User: The target is the four helix bundle protein from Persicimonas caeni.

Target sequence: MLGHEKLEVYGVALEFFALTSGTLEAIPRGHSKLKDQLDRASTSIMLNIAEGAGKRLPADKANFYTIARGSAFESAAVYDALQVRRLISDHDHEQGKWLLKRVVSMLNSMILNRVAQQ

Starting binder: MREPFTRDDFDRAVRRLEGLSRDERRDALREIREELFERFDALGEAIPGGDPAARKEFDNIFDFLVEIYRLLLE

The predicted pose of the binder on its target:
């Protein structure tokens, strides 16, 4: 088992990615810019968590976790845009935002913990 | 013991962007984002079963940051 696979935040990010994969499939034909933004942002969360978990230096870990957090906020912004345009269900919007709040909360702790260890 | 960043504070900050050039608006949004992240970092980790006031501030700042990210996408 790789180091990032033991992290609770990675599991939550994976749940968000799975939800988002279904959400993207349900969006009507078109809207490619928003779909691409969400696909890239949601993927970036998982990849940057995994990258940070593999780093040896606390500052390097914090840098990648900070990138993942930004991608989580970008994903949330796209979820809001999709809801305003009535392209996703209220349920998927609520679930996506809830998962993203959990990801951000855990990343905040992981970022602060690395900085505070100076 | 900083005062919470309220919806009124956020709305006021965003209103100041009116009339700015595209580059000035982007820079101002990034400054607001950095201040919001500083406050976010001061809250620390999520607070399951924690202080209701801290949870409310986390939710507010989360929402404000999402709005900033949306405005930066435009």
């Amino acid at each position: 088992m790789l180091g990032h696979e033991k992290l609770e935040v990675y599991g939550v990010a994976l749940e968000f990615f799975a939800l988002t994969s279904g959400t993207l499939e349900a969006i009507p034909r078109g809207h490619s810019k928003l779909k691409d933004q969400l696909d890239r942002a949601s993927t970036s969360i998982m990849l940057n968590i995994a990258e940070g978990a593999g780093k040896r230096l606390p500052a390097d870990k914090a840098n990648f976790y900070t990138i993942a957090r930004g991608s989580a906020f970008e994903s949330a912004a796209v979820y809001d845009a999709l809801q305003v345009r009535r392209l996703i269900s209220d349920h998927d919007h609520e679930q996506g935002k809830w998962l993203l709040k959990r990801v951000v909360s855990m990343l905040n702790s992981m970022i602060l913990n690395r900085v505070a260890q100076q | 013991m900083r005062e919470p960043f309220t919806r009124d504070d956020f709305d006021r900050a965003v209103r100041r962007l009116e009339g700015l050039s595209r580059d000035e608006r982007r820079d101002a949004l990034r400054e607001i984002r950095e201040e919001l992240f500083e406050r976010f970092d001061a809250l620390g980790e999520a607070i399951p079963g924690g202080d209701p006031a801290a949870r409310k501030e986390f939710d507010n700042i989360f929402d404000f940051l999402v709005e900033i990210y949306r405005l930066l996408l435009e």

Expert: Every structure and outcome here comes from prediction rather than measurement.

User: Round 1 changes binder P48, in helix 2, which has no lasting target contact, and F62, in helix 3, which rests against target F73, K97, L100, K101 and V104. What happens to binding with P48A and F62Y?

Expert: It likely goes up, and this becomes the running best. A48 makes no lasting contact, while Y62 keeps target F73, K101 and V104. Binder L73 gains target V78, and binder V66 loses target A77. Helix 3 may settle more favorably, but neither mutation can be credited alone.

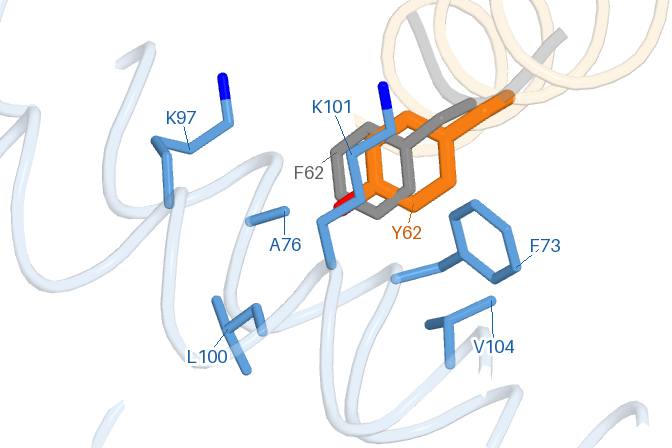
F62Y near target F73, K101 and V104, with the old side chain gray, the new one orange and target residues blue. In every panel, a dashed line is a polar contact in that particular model; some don't hold up in repeat predictions, and the text doesn't count them.

User: Round 2 is in helix 3, where binder L65 lies against target F73 and binder R70 grazes target A77 and D80. Say whether L65F with R70K raises binding.

Expert: It doesn't; predicted binding falls sharply, and both mutations are dropped. The binder cannot be placed reliably, so its new contacts are unknown. One guess is that a rigid ring at 65 crowds target F73.

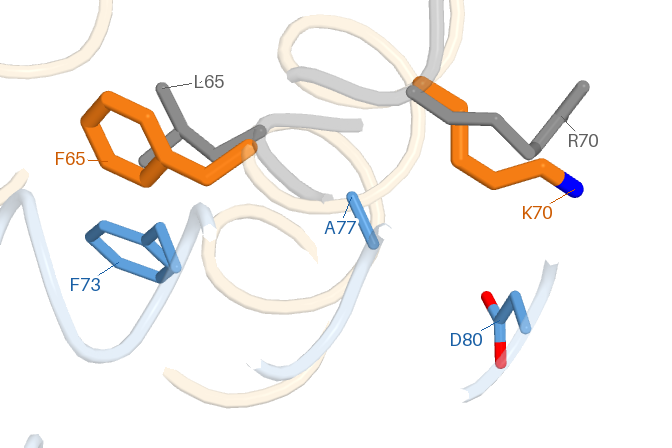
L65F and R70K beside target F73, A77 and D80.

User: In helix 3, binder V66 touches target F73 and A76, and binder Y69 covers target G70, F73 and E74. Real talk, is V66L with Y69S bad news for binding?

Expert: Yes, predicted binding suffers badly, so the running best stands. L66 retains only target A76, and S69 only target F73. Binder F58 reaches target N108 and binder R70 forms a salt bridge with target D80, without making up the loss. Serine probably cannot replace tyrosine's broad surface over the target's glycine, though the longer leucine may also hurt.

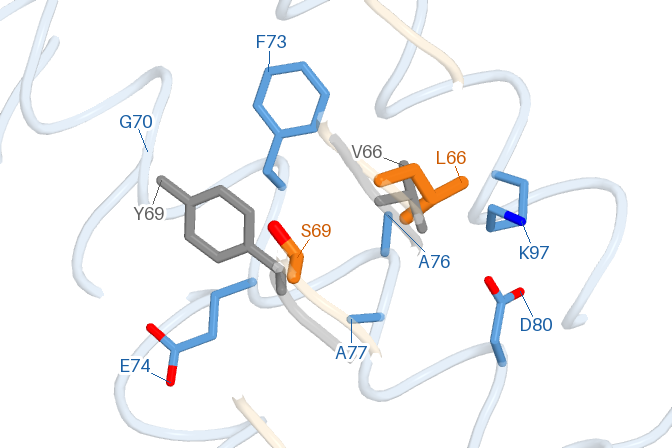
V66L and Y69S with target G70, F73, E74 and A76.

User: Round 4 alters binder D8, in helix 1, which has no regular target partner. What happens to binding in the D8R variant?

Expert: It likely stays put, and D8 remains. R8 finds no partner either, which probably explains why reversing the charge matters so little.

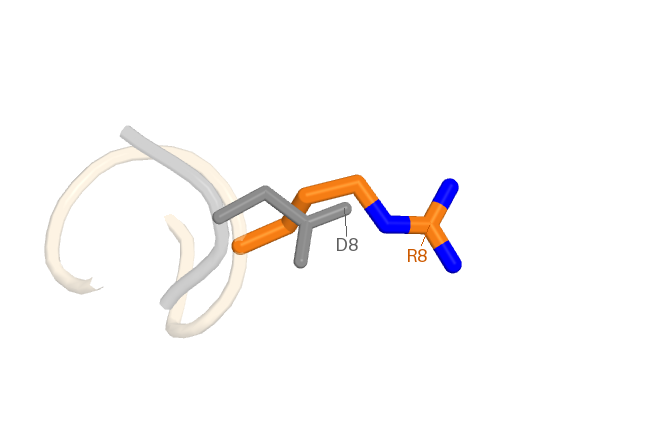
D8R, with no target residue near enough to draw.

User: Binder F37, in helix 2, meets target R69 and F73, while binder Y62 meets target F73, K101 and V104. Say whether F37W with Y62F raises binding.

Expert: It doesn't; it lowers predicted binding, and neither is kept. Both new rings keep the same partners. Binder F40 loses target N108, though binder F58 gains target V104 and binder R70 gains target D80 and A81. Tryptophan's bulk or the missing hydroxyl could be responsible; the contacts don't settle it.

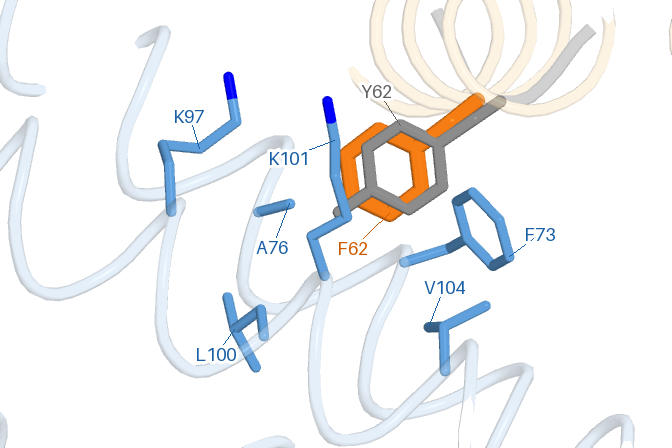
Y62F among target F73, K101 and V104.

User: Round 6 takes binder Y62, against target F73, K101 and V104, and binder R70, brushing target A77 and D80. Is Y62E with R70N bad news for binding?

Expert: Yes, modelled binding suffers greatly, and the pair is discarded. E62 touches target F73 and forms a salt bridge with K101, but loses V104. Binder D59 loses its own bridge to target K101. N70 hydrogen-bonds to the backbone of target A77, which binder V66 now touches too. A charged group is probably a poor substitute for a ring on this largely nonpolar patch, though R70N may contribute.

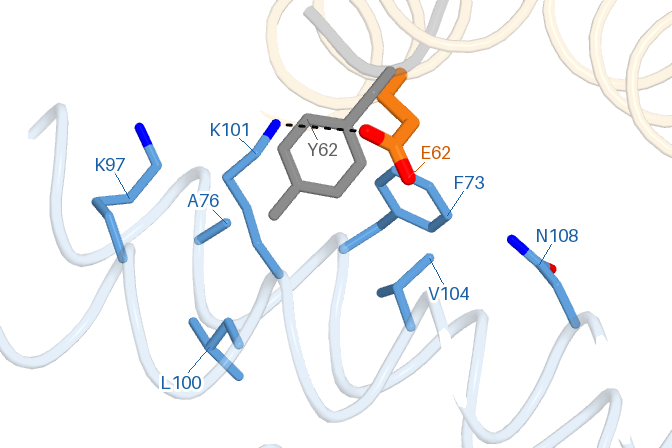
Y62E facing target F73, K101 and V104.

User: Binder F58, in helix 3, only skims target S105 and N108. What happens to binding in the F58Y variant?

Expert: It likely goes up, and F58Y joins the running best. Y58 hydrogen-bonds to target N108, while the salt bridge from binder D59 to target K101 disappears. The only addition is a hydroxyl, so the gain plausibly comes from giving a loosely placed ring a polar partner.

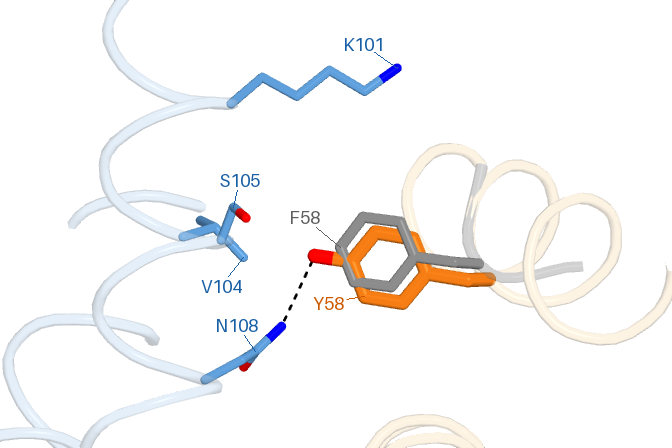
F58Y near target S105 and N108.

User: Round 8 changes binder R22 and R30, both in helix 2 and without stable target contacts. Say whether R22P with R30Q raises binding.

Expert: It doesn't; computed binding is flat, so both arginines stay. Neither P22 nor Q30 engages the target. Proline often disrupts helices, but may be tolerated this early in one.

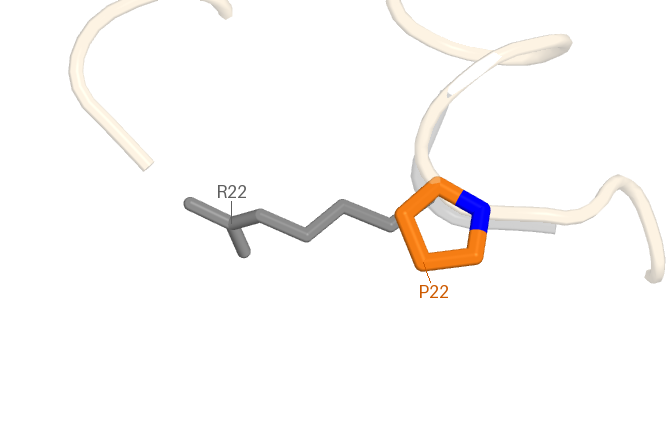
R22P, with no target residue within drawing range.

User: Binder Y62 still rests on target F73, K101 and V104, and binder R70 grazes target A77 and D80. Real talk, is Y62E with R70Q bad news?

Expert: Yes, predicted binding drops steeply, and the running best is unchanged. E62 again keeps target F73, pairs with K101 and loses V104. Q70 touches target A77 and hydrogen-bonds to D80. A similar loss with a different residue at 70 points toward Y62E, suggesting that a salt bridge cannot repay the lost ring.

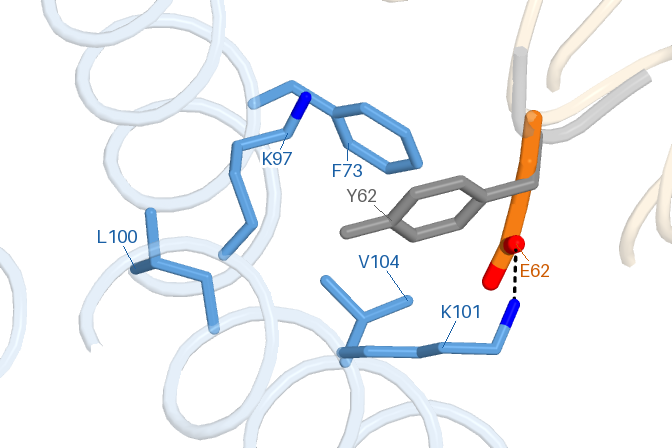
Y62E alongside target F73, L100, K101 and V104.

User: In round 10, binder Y58 starts with its hydrogen bond to target N108, and binder R70 with its light touch on target A77 and D80. What happens to binding with Y58L and R70K?

Expert: It likely goes down, so neither carries forward. L58 has no persistent contact, K70 skims the same residues as arginine, and binder D59 regains its bridge to target K101. The lost hydrogen bond seems the likelier cause, though it isn't isolated.

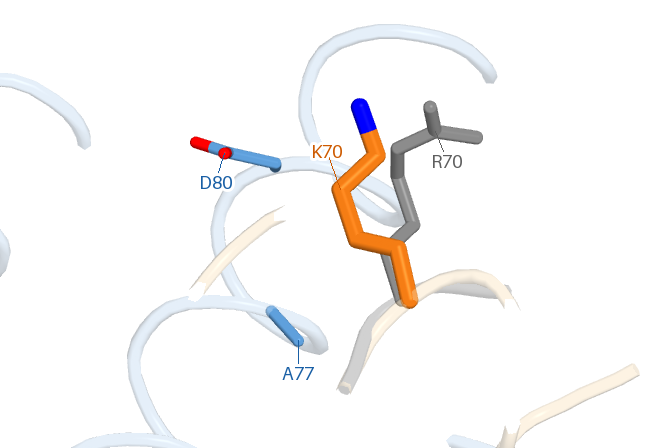
R70K next to target A77 and D80.

User: Binder Y58 bonds to target N108, and binder E74, in the terminal loop, just reaches target K33. Say whether Y58F with E74L raises binding.

Expert: It doesn't; binding is expected to fall, and both are set aside. F58 leans on target S105 without the hydrogen bond, and L74 has no lasting contact. Binder Y69 loses target G70 and binder L73 loses target A77, although binder D59 and R70 gain contacts. This fits a useful hydroxyl at 58, without clearing E74L.

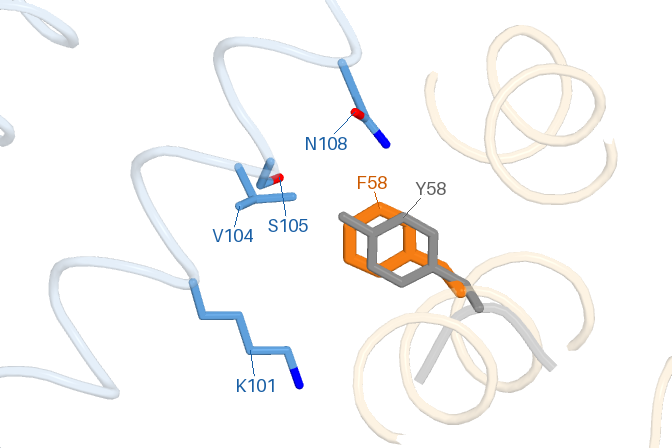
Y58F beside target V104, S105 and N108.

User: Binder F40, in helix 2, nestles against target R69, F73, V104 and N108, and binder Y62 against target F73, K101 and V104. Is F40Y with Y62I bad news for binding?

Expert: Yes, predicted binding suffers severely, and the running best holds. No trustworthy arrangement of the complex emerges, so there are no contacts to explain it. Branched isoleucine may fill the ring's space at 62 poorly, but this round cannot separate the mutations.

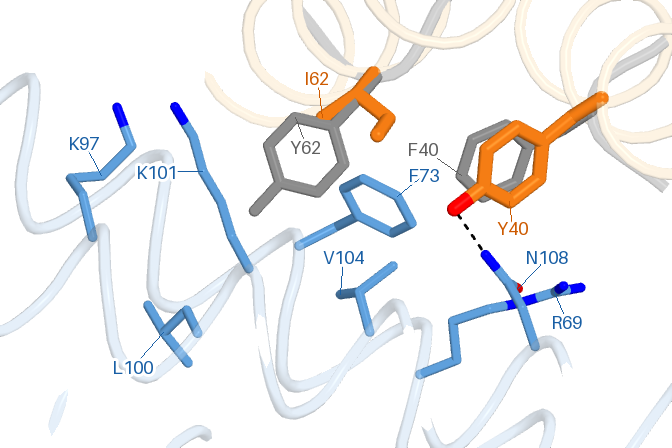
F40Y and Y62I with target R69, F73, K101, V104 and N108.

User: Round 13 pairs binder F40, on target R69, F73, V104 and N108, with binder L73, in helix 3, on target A77 and V78. What happens to binding with F40Y and L73R?

Expert: It likely goes down a long way, so neither is kept. Y40 loses target R69 but adds a hydrogen bond to N108. R73 leaves target A77 and V78 to touch and hydrogen-bond with Q37. Uncovering that small hydrophobic patch may cost more than the new bonds return, though either mutation could contribute.

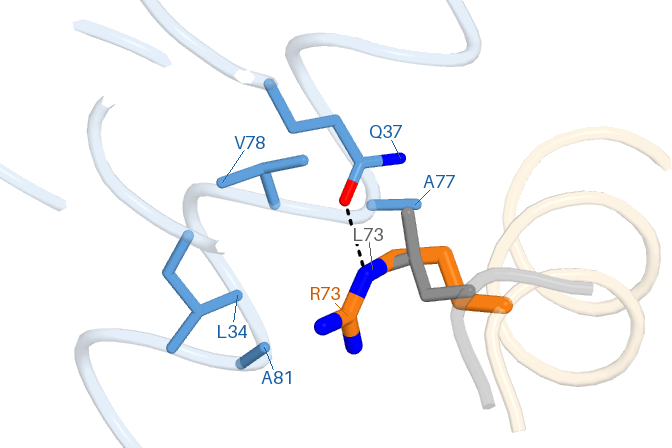
L73R near target Q37, A77 and V78.

User: Binder R70 makes only glancing contact with target A77 and D80. Say whether R70A alone raises binding.

Expert: It doesn't; modelled binding is flat, and R70 stays. A70 just brushes target A77. The long, charged side chain appears dispensable, which suggests that the earlier losses involving position 70 owed more to the accompanying mutations.

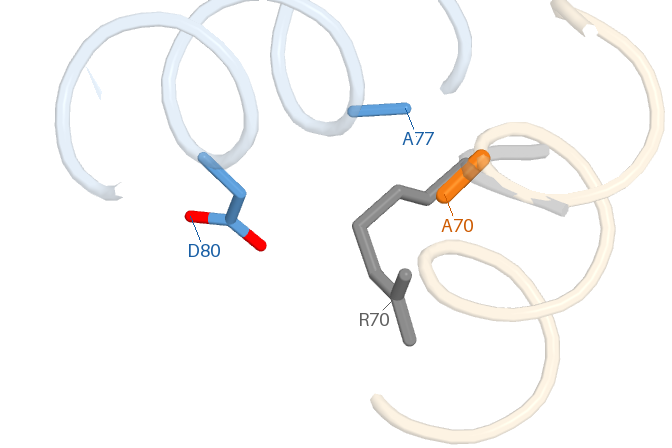
R70A opposite target A77 and D80.

User: Binder L65 sits against target F73. Real talk, is L65I bad news for binding?

Expert: No, the prediction is neutral, and the running best keeps leucine. I65 still touches target F73. Binder E45, D59 and R70 pick up target L112, K101 and A77 respectively, with no clear benefit. An aliphatic side chain of the same size seems to serve equally well.

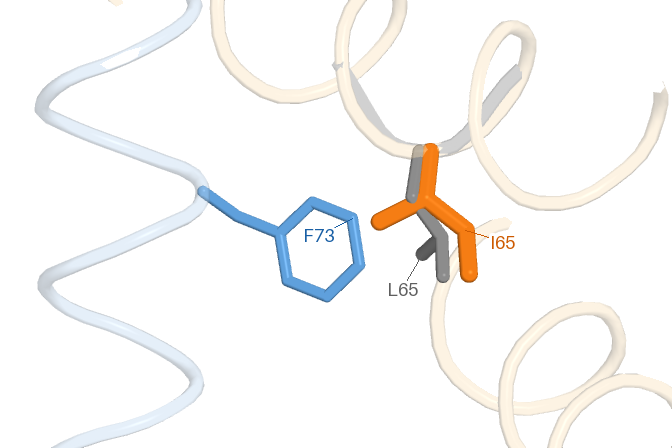
L65I with target F73.

User: Round 16 is in helix 2, where binder I32 has no consistent target contact and binder F37 touches target R69 and F73. What happens to binding with I32L and F37Y?

Expert: It likely stays put, and neither is adopted. L32 stays off the target, and Y37 keeps the same partners. Binder D59 bridges to target K101, and binder R70 settles against target A77. The ring at 37 probably does the work, with or without a hydroxyl.

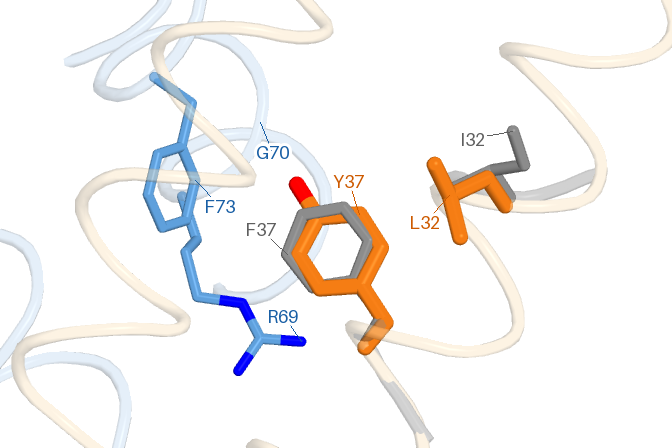
I32L and F37Y with target R69, G70 and F73.

User: Also in helix 2, binder E34 has no regular target partner, and binder G44 faintly touches target L112. Say whether E34A with G44V raises binding.

Expert: It does in the prediction, and both enter the running best. A34 makes no lasting contact, while V44 presses against target N108. Binder E45 gains target L112 and binder R70 gains target A77, although binder R22 nears the similarly charged target K33. Valine plausibly fills space that glycine leaves empty, but helix-favoring alanine may help too.

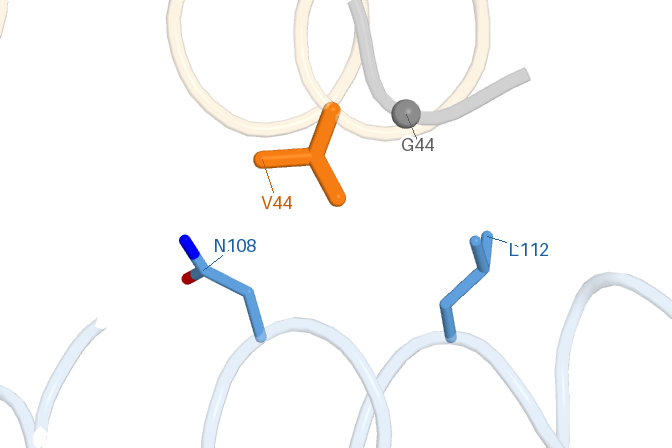
G44V beside target N108 and L112.

User: Binder F40 still contacts target R69, F73, V104 and N108. Is F40Y on its own bad news for binding?

Expert: No, it's predicted to be neutral, and F40 stays. Y40 keeps target F73, V104 and N108, trading the R69 contact for a hydrogen bond to N108, perhaps an even exchange. That casts suspicion on Y62I and L73R in the earlier pairs, although the surrounding design has since changed.

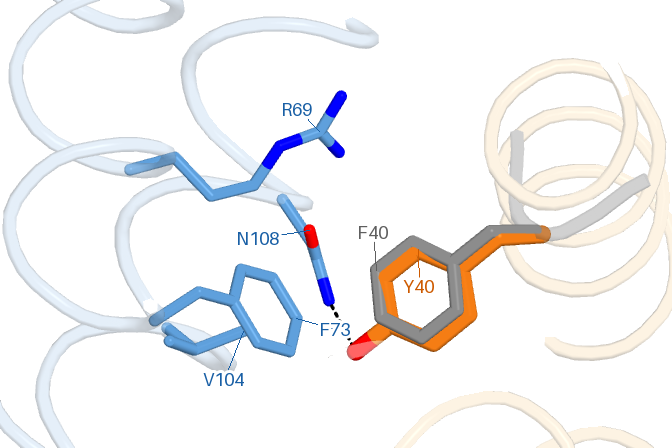
F40Y among target R69, F73, V104 and N108.

User: Which design is best overall, and what does this target want from a binder?

Expert: The round 17 design is best, with predicted binding far better than at the start. It carries E34A, G44V, P48A, F58Y and F62Y.

Final binder: MREPFTRDDFDRAVRRLEGLSRDERRDALREIRAELFERFDALVEAIAGGDPAARKEYDNIYDFLVEIYRLLLE

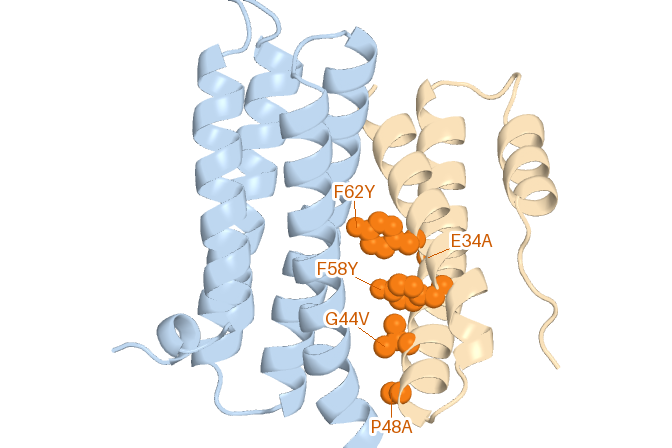
The final complex, with the target pale blue, the binder pale orange and side chains that differ from the start as orange spheres.

The predictions favor a hydrophobic cluster around target F73, with aromatic rings at binder positions 37, 40, 62 and 69 and aliphatic side chains at 65 and 66. Phenylalanine or tyrosine serves at 37 and 40, leucine or isoleucine at 65, and tyrosine appears preferable at 62. Around that core, they favor binder Y58 hydrogen-bonding to target N108, probably valine at 44 against the same residue, and binder L73 covering target A77 and V78. Binder D41 keeps a salt bridge with target R69, though its value is untested, while binder position 70 needs little more than alanine.

The predictions argue against glutamate or isoleucine at binder position 62, serine at 69, arginine at 73, losing the hydroxyl at 58, and bulkier replacements such as W37, F65 or L66, although most of these warnings come from paired mutations. Above all, they favor adding polar contacts only where the nonpolar packing is preserved.